The starting design was a 63-residue minibinder with two helices and two strands, modelled against 2-amino-4-hydroxy-6-hydroxymethyldihydropteridine diphosphokinase, a folate pathway enzyme, from the Terrabacteria group. Every structure and binding effect described here was computed, and none was measured.

Target sequence: MAQVFLSLGSNLGDRKENLSRSISFLEKRLMVIKKSSLYETKPWGGLIQPYYINQIIEVRSNLPPMTFLKFTKKIERKMGRFKKGGSNSRIIDIDIIFYDRKLIKCRELTVPHLSFHKRLFVLQPMAEINSRMKIPGTTTRIYKVLNMSSDTTSVEKLI

Starting binder: QEPELQDFVGKELTLEELEEFFKILANQKDSGFVYVPVEEPNGEEVWKEMSMAEFEAEMLAQQ

Predicted structure:
């Protein structure tokens, strides 16, 4: 079974409930091993949007990478993620951060997630659940990336 | 000589090197491939390229 780390985020509606519902959908095909605390963050890049709540989860999966991606996209769509039509609001975002110790590059999927190392809202919850994990392809551990981060985004643990 | 993905693989990276590593990964061809770690008899890891199709077929065969 593959070890997969997912970043979950919501900035619309009942954000905590949205994360909880997304996990319930994921559990239909995946085994959830660990869940980080919830973290509240300001939107990245100065966008005018409601604040996100983010969470990292560790799962076990028998799904190959592209099938896994399709599964996560189906959940996002089912929960009401809009295509173009005048709304950028997102009830749920599900991003694949790591898939085992693999480097993956194809048209629709790049793993590790290319921006995770710049995002405190990923690094902090990731370090909470596995601070010593090596970034795939390297011997650099998560806690070192967190310590080197210059991201000034306000990221606060809830609970 | 342009940096290649293999120049960074298996090393402890500074933040600047990590940025370059992800830029190189992002600029790889979209043909669909996976790099997998393989441990050599001497205990060193080497990273080998597989096509996505080969990787997924092997993963399903081991289920």
């Amino acid at each position: 079974m593959a070890q997969v780390f997912l970043s979950l985020g919501s900035n619309l509606g009942d954000r905590k409930e949205n994360l909880s519902r997304s996990i319930s959908f994921l559990e239909k095909r995946l085994m959830v091993i660990k869940k980080s605390s919830l973290y509240e963050t300001k939107p990245w890049g100065g966008l005018i949007q409601p604040y996100y709540i983010n969470q990292i989860i560790e799962v076990r999966s028998n799904l190959p990478p592209m099938t896994f991606l399709k599964f996560t996209k189906k959940i996002e769509r089912k929960m009401g993620r809009f295509k173009k039509g005048g709304s950028n609001s997102r009830i749920i975002d599900i991003d694949i951060i790591f898939y085992d110790r693999k480097l993956i590059k194809c048209r629709e999927l790049t793993v590790p997630h290319l921006s995770f190392h710049k995002r405190l809202f990923v690094l902090q919850p990731m370090a909470e659940i596995n601070s010593r994990m090596k970034i795939p392809g390297t011997t650099t551990r998560i806690y070192k990336v967190l310590n080197m981060s210059s991201d000034t985004t306000s990221v606060e643990k809830l609970i | 000589q342009e940096p290649e993905l293999q120049d960074f693989v298996g090393k402890e990276l500074t933040l600047e090197e990590l940025e370059e590593f992800f830029k190189i990964l992002a600029n790889q061809k979209d043909s669909g491939f996976v790099y997998v770690p393989v441990e050599e008899p001497n205990g060193e890891e080497v990273w080998k390229e597989m096509s996505m199709a080969e990787f997924e077929a092997e993963m399903l065969a081991q289920q």

The binder's N-terminal loop ran along target G137 to T140, and helix 1 lay across the surface around target L114 and H117. Strand 1 paired with the target strand bearing L103 and K105, strand 2 reached target R101, and helix 2 covered target P64 to M66. All mutations below are in the binder.

The first variant combined L5Y, V9Q and L60F. L5 and V9, in the N-terminal loop, only grazed target L103 and G137 respectively, while L60 in helix 2 rested on target P64. It was expected to be a much weaker binder than the start. Y5 settled against L103, but F60 left P64, and binder A26 lost its backbone hydrogen bond to target K105. No single mutation could be blamed.

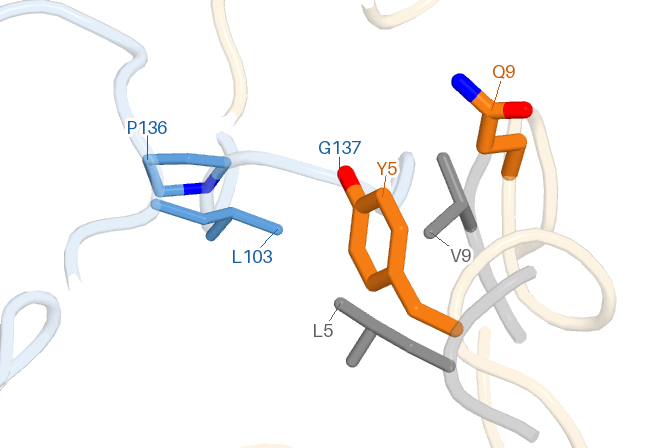
L5Y and V9Q near target L103, P136 and G137, with old side chains gray, new ones orange and target residues blue. The close-ups each come from a single predicted structure, whose polar contacts are dashed; the discussion ignores those that don't recur across predictions.

Next came L13S, E45D and E56Q. Loop residue L13 leaned on target T138, E45 in strand 2 formed a salt bridge with target R101, and E56 in helix 2 lay over target P64 to M66, hydrogen bonding to the M66 backbone. The calculation strongly disfavored this set. Q56 kept the old contacts, but S13 lost T138 and D45 lost R101, probably because both were too short.

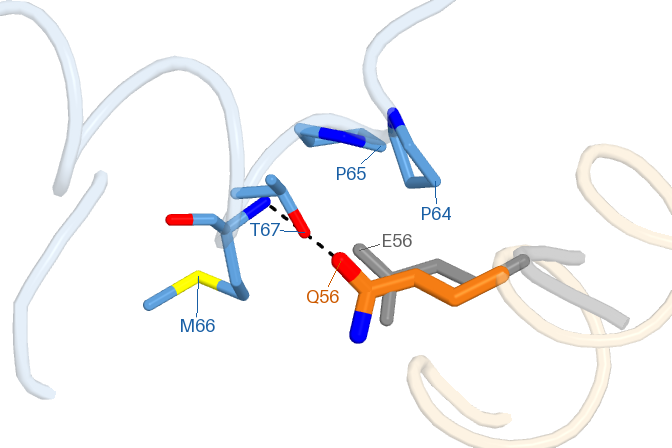
E56Q beside target P64, P65, M66 and T67.

V9L was then tried with F33I, Y35F and V38I in strand 1. V9 skimmed target G137, F33 and Y35 lay against target K105 and L103 and bonded to their backbones, and V38 had no steady partner. The variant was predicted to be beneficial and became the running best. L9 sat more firmly on G137, perhaps through its longer reach. The strand pairing, which needs only main-chain atoms, survived even though I33 gave up the side-chain contact with K105.

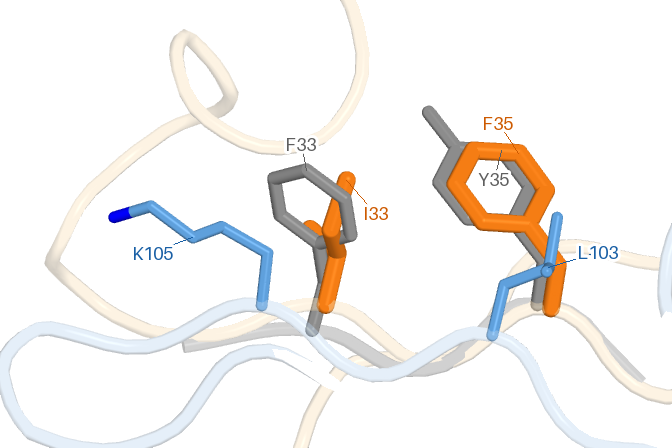
Y35F and F33I opposite target L103 and K105.

On that background came G10L, F35L, M52T and E56K. G10 and F35 made backbone hydrogen bonds with target G137 and L103, while in helix 2, M52 touched target P65 and E56 bonded to target M66. This was expected to be a far weaker binder. The backbone bonds at 10 and 35 held, but T52 and K56 both lost contact, suggesting that helix 2 had loosened. Lysine cannot accept a hydrogen bond from a backbone NH as glutamate can.

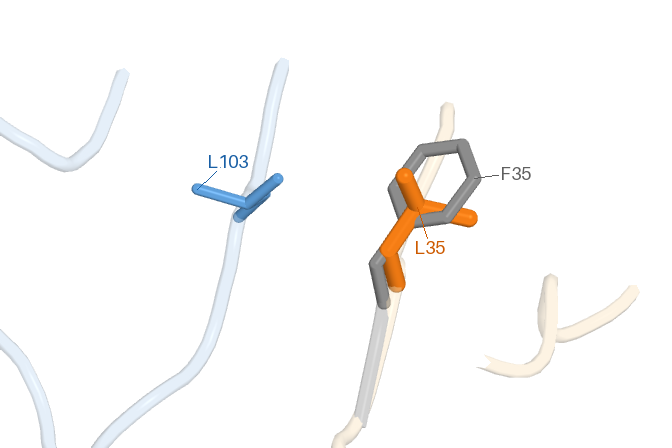
F35L next to target L103.

L15I changed a helix 1 residue that rested against target M148. It was predicted to be neutral, so the running best stayed. I15 touched target V145 instead, apparently trading one hydrophobic contact for a comparable one.

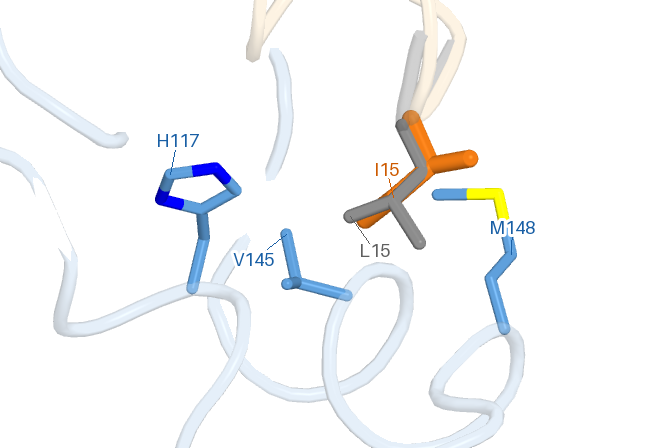
L15I among target H117, V145 and M148.

L60F was now tested alone, replacing the leucine over target P64. The calculation neither favored nor disfavored it. F60 had no steady partner, so that contact looked dispensable. This also pointed toward L5Y or V9Q as the trouble in the first variant, although the background differed.

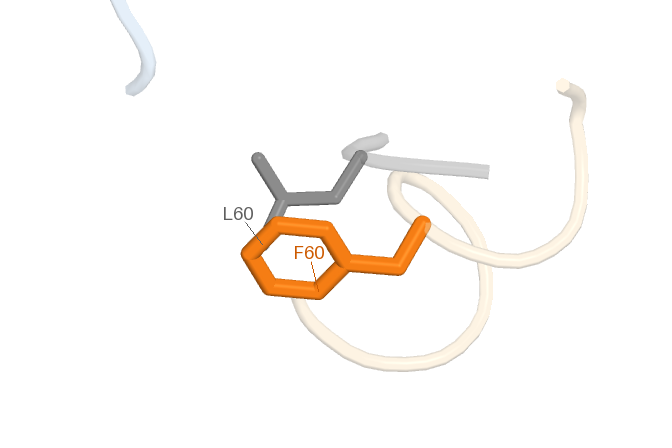
L60F, with the old binder laid onto the new pose and no target residue close enough to draw.

Another variant carried L13E, E45L and Q63E. L13 lay on target T138, E45 paired with target R101, and the binder's terminal Q63 hydrogen bonded to the backbone of target N62. The combination was predicted to be strongly deleterious. E13 found new hydrogen bonds to target T139 and T140, but binder G10 and K11 lost their backbone pairing with that loop, and L45 and E63 lost their partners. The new polar contacts seemingly could not make up for these losses.

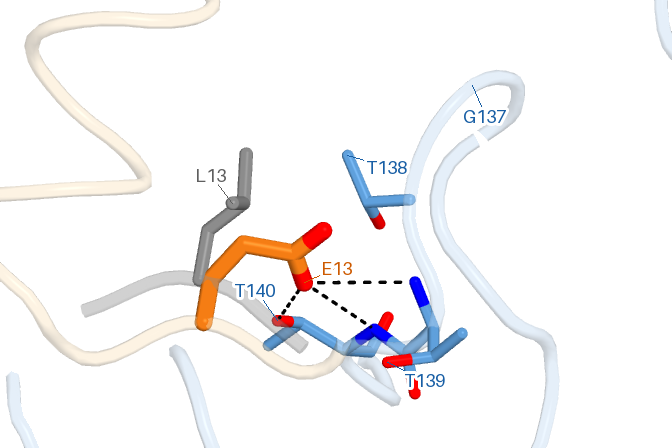
L13E along target G137, T138, T139 and T140.

F21M, F22L and W47Y replaced three aromatics. In helix 1, F21 touched target L103, G137 and T138, and F22 sat among target P112, L114, F116 and H117. In strand 2, W47 lay against target R101, P136 and G137. The calculation favored the variant, which became the running best. M21 kept only T138, L22 kept all of its predecessor's partners, and Y47 hydrogen bonded to the G137 backbone. That bond or reduced crowding may have helped, but the mutations were not separated.

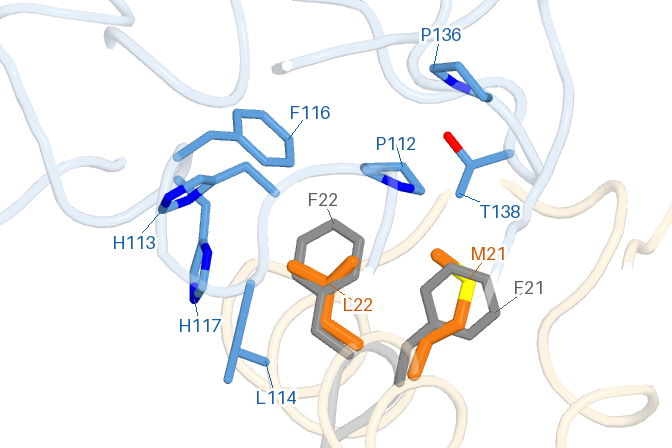
F22L and F21M with target P112, L114, F116, H117 and T138.

L22G then removed the side chain lying among target P112, L114, F116 and H117. It was predicted to be neutral and was not kept. G22 merely brushed L114, and the contacts do not explain why losing so much packing cost so little.

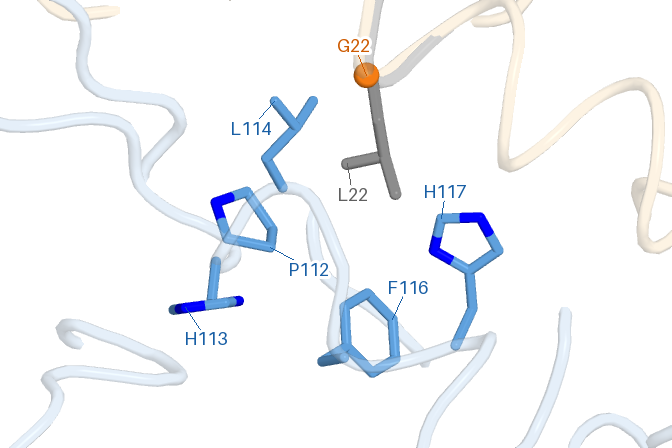
L22G facing target P112, L114, F116 and H117.

E12K, I33R and E56Q followed. Loop residue E12 formed a salt bridge with target K144, I33 paired with the backbone of target K105, and E56 bonded to target M66. The variant was expected to be a weaker binder. K12 lost the salt bridge, R33 kept the pairing, and Q56 only grazed M66. All three mutations made the binder more positive, which probably suited this lysine- and arginine-rich face poorly.

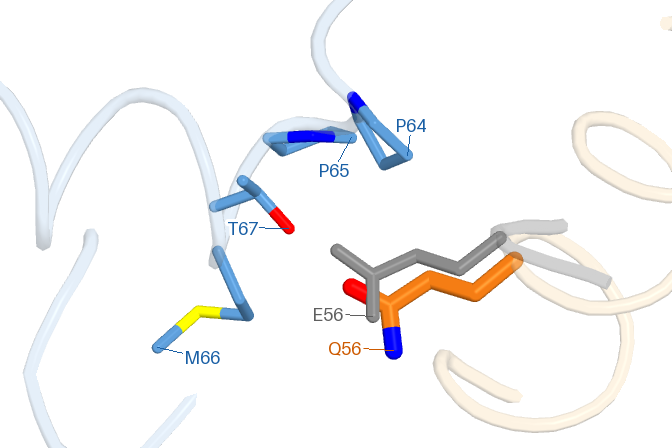
E56Q near target P64, P65, M66 and T67.

E19D shortened a helix 1 acid that touched target H117 and formed a salt bridge with target K118. Predicted binding was about the same, and the running best stood. D19 kept the salt bridge and hydrogen bonded to H117, so either acid seemed able to reach.

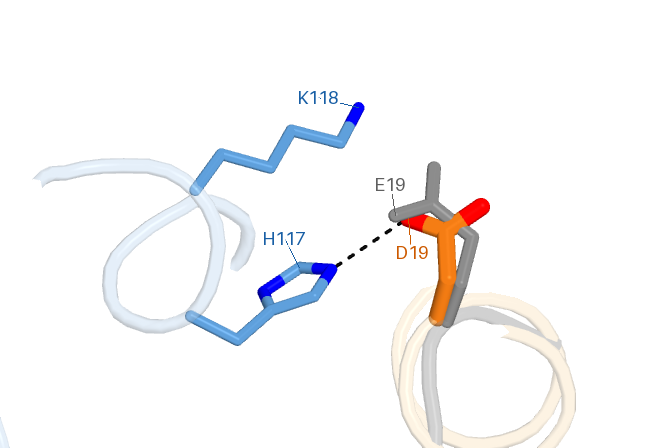
E19D beside target H117 and K118.

L13F, L15V, E19L and L22Y were made together. L13 touched target T138, L15 touched target H117 and M148, E19 paired with target K118, and L22 sat by target L114 and F116. The calculation heavily disfavored them. F13 kept its contacts, but V15 lost H117, L19 lost the salt bridge, and Y22 lost L114. The missing charge and the added bulk were both plausible causes.

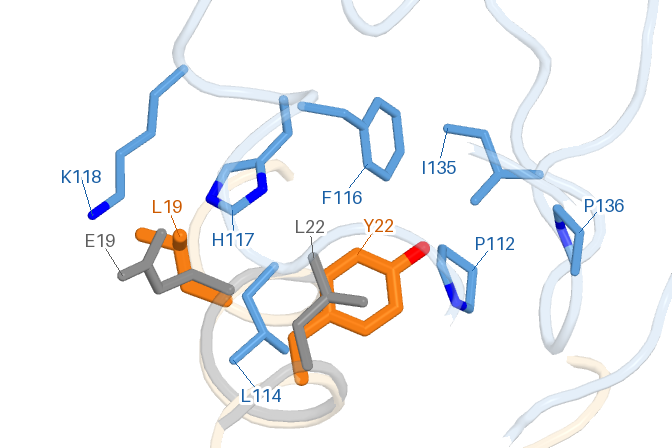
L22Y and E19L with target P112, L114, F116, H117 and K118.

The next set was L9R, E12L, L13Y and L60P. The three loop residues contacted target G137, K144 and T138 respectively, and L60 touched target P64. This was expected to be a much weaker binder, and it could not be placed reliably on the target, so there were no new contacts to read. Removing the acid, remodelling the loop or putting proline in a helix could each have contributed.

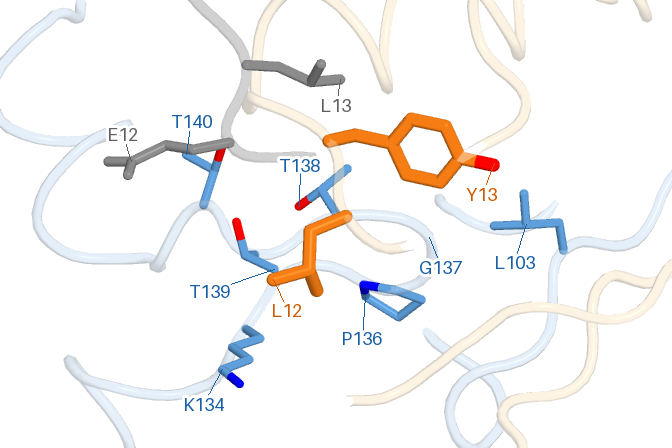
L13Y and E12L near target G137 to T140, with the variant laid onto the earlier design's pose.

L18D, L22K, D30E and Y47E came next. L18 in helix 1 nestled among target H117, I135 and V145, and L22 lay by target F116. Loop residue D30 engaged target K105 and R107, and Y47 bonded to target G137. The set was predicted to be highly deleterious. The binder adopted a different pose, with D18, K22 and E30 out of contact and E47 paired with target R81. The cost of burying charges on a largely hydrophobic patch probably displaced helix 1.

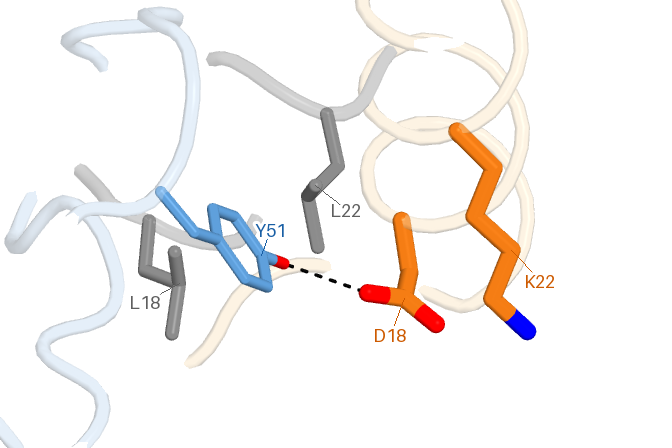
L22K and L18D with target Y51, showing the old binder laid onto the new pose.

Another variant combined L5I, A26G, F35Y and F55Y. L5 and F35 were by target L103, A26 in helix 1 touched target L114, and F55 in helix 2 lay against target P65, Y99 and K102. It was predicted to be neutral and was set aside. Y55 lost Y99 but hydrogen bonded to K102, G26 only skimmed L114, and positions 5 and 35 behaved as before. Small gains and losses may have cancelled.

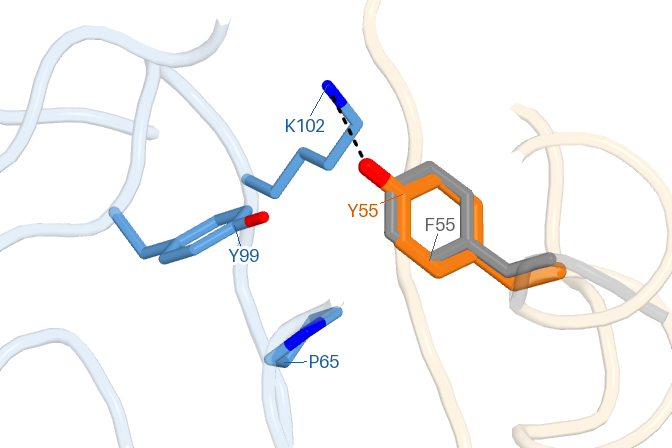
F55Y among target P65, Y99 and K102.

A26S, V36N and F55L were tried together. A26 rested on target L114, V36 in strand 1 on target K102, and F55 on target P65, Y99 and K102. The calculation showed no real preference, leaving the running best in place. S26 still touched L114, N36 hydrogen bonded to K102, and L55 lost only Y99, suggesting that position 55 did not need a ring.

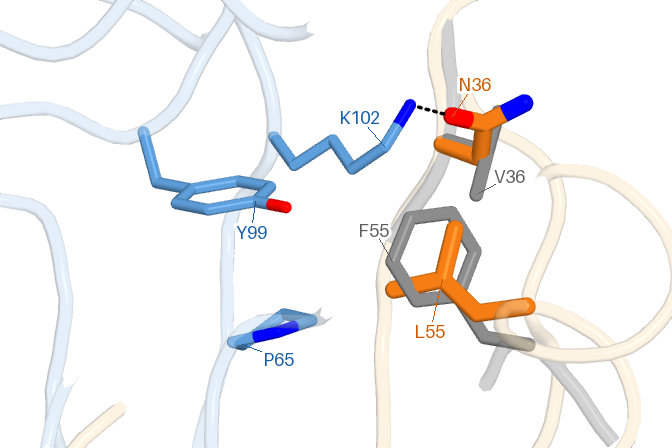
F55L and V36N near target P65, Y99 and K102.

F8Y altered a loop residue that made only glancing contact with target G137. It was predicted to be neutral and was not adopted. Y8 was just as peripheral, and its hydroxyl apparently found no partner on the target.

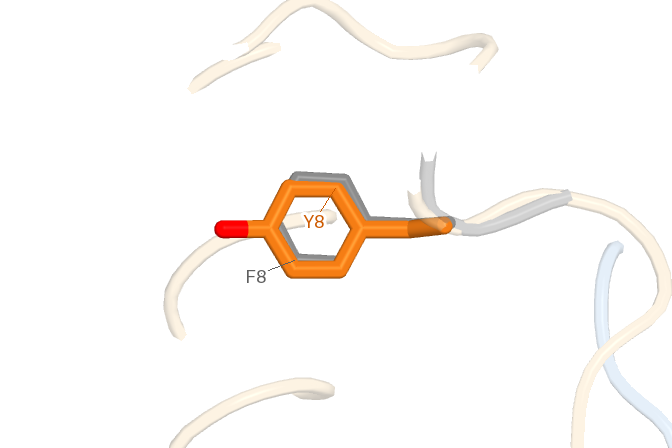
F8Y, with no target residue close enough to draw.

M52L changed the helix 2 residue that by now touched target P65, M66 and C106. This variant was expected to be a stronger binder and became the running best. L52 kept the same partners, while binder L5 gained contact with target L103, and binder M59 and Q63 with target N62. Leucine, being less flexible than methionine, may have filled the hydrophobic site at a lower entropic cost.

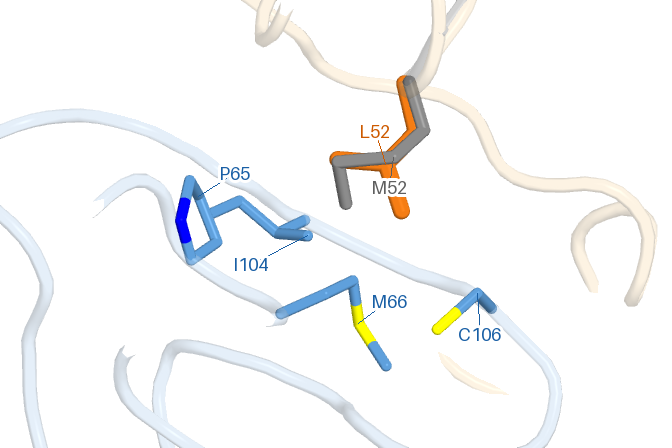
M52L against target P65, M66, I104 and C106.

That was the best design overall, carrying V9L, F21M, F22L, F33I, Y35F, V38I, W47Y and M52L. It was expected to be a much stronger binder than the start, and its interface was modelled with confidence.

Final binder: QEPELQDFLGKELTLEELEEMLKILANQKDSGIVFVPIEEPNGEEVYKEMSLAEFEAEMLAQQ

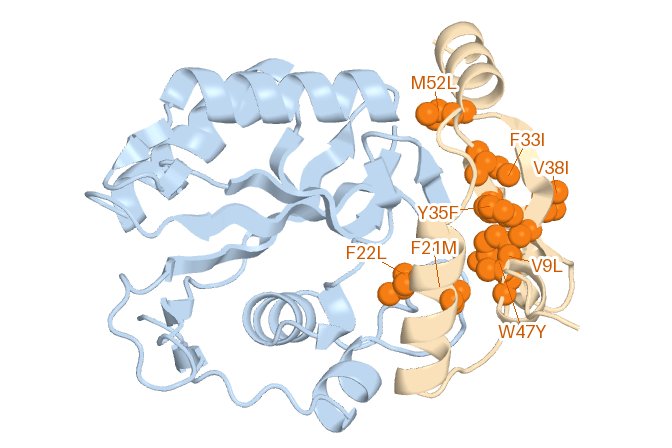
The final complex, with the target pale blue, the binder pale orange and side chains that differ from the start as orange spheres.

For this target, the predictions favor backbone pairing at two places: binder 10 to 13 along target G137 to T140, and binder 33 and 35 along target K105 and L103. Around these, they favor medium-sized hydrophobic side chains. Leucine at 52, against target P65, M66 and C106, was the only gain traced to one mutation. Leucine also appeared to suit position 18, by target I135 and V145, and position 13, where every replacement belonged to a strongly disfavored variant, though none was tested alone. L9, M21, L22 and Y47 came with favored combinations.

The predictions also favor keeping acids at binder 12, 19, 30 and 45, facing target K144, K118, K105 and R101, and glutamate at 56 for the target M66 backbone, again on evidence from combined mutations. Positions 8, 15, 26, 36, 55 and 60 tolerated the modest changes seen in neutral variants, and 22 even accepted glycine. The changes to avoid are charges on the hydrophobic face of helix 1, removal or reversal of those acids, and extensive remodelling of the N-terminal loop.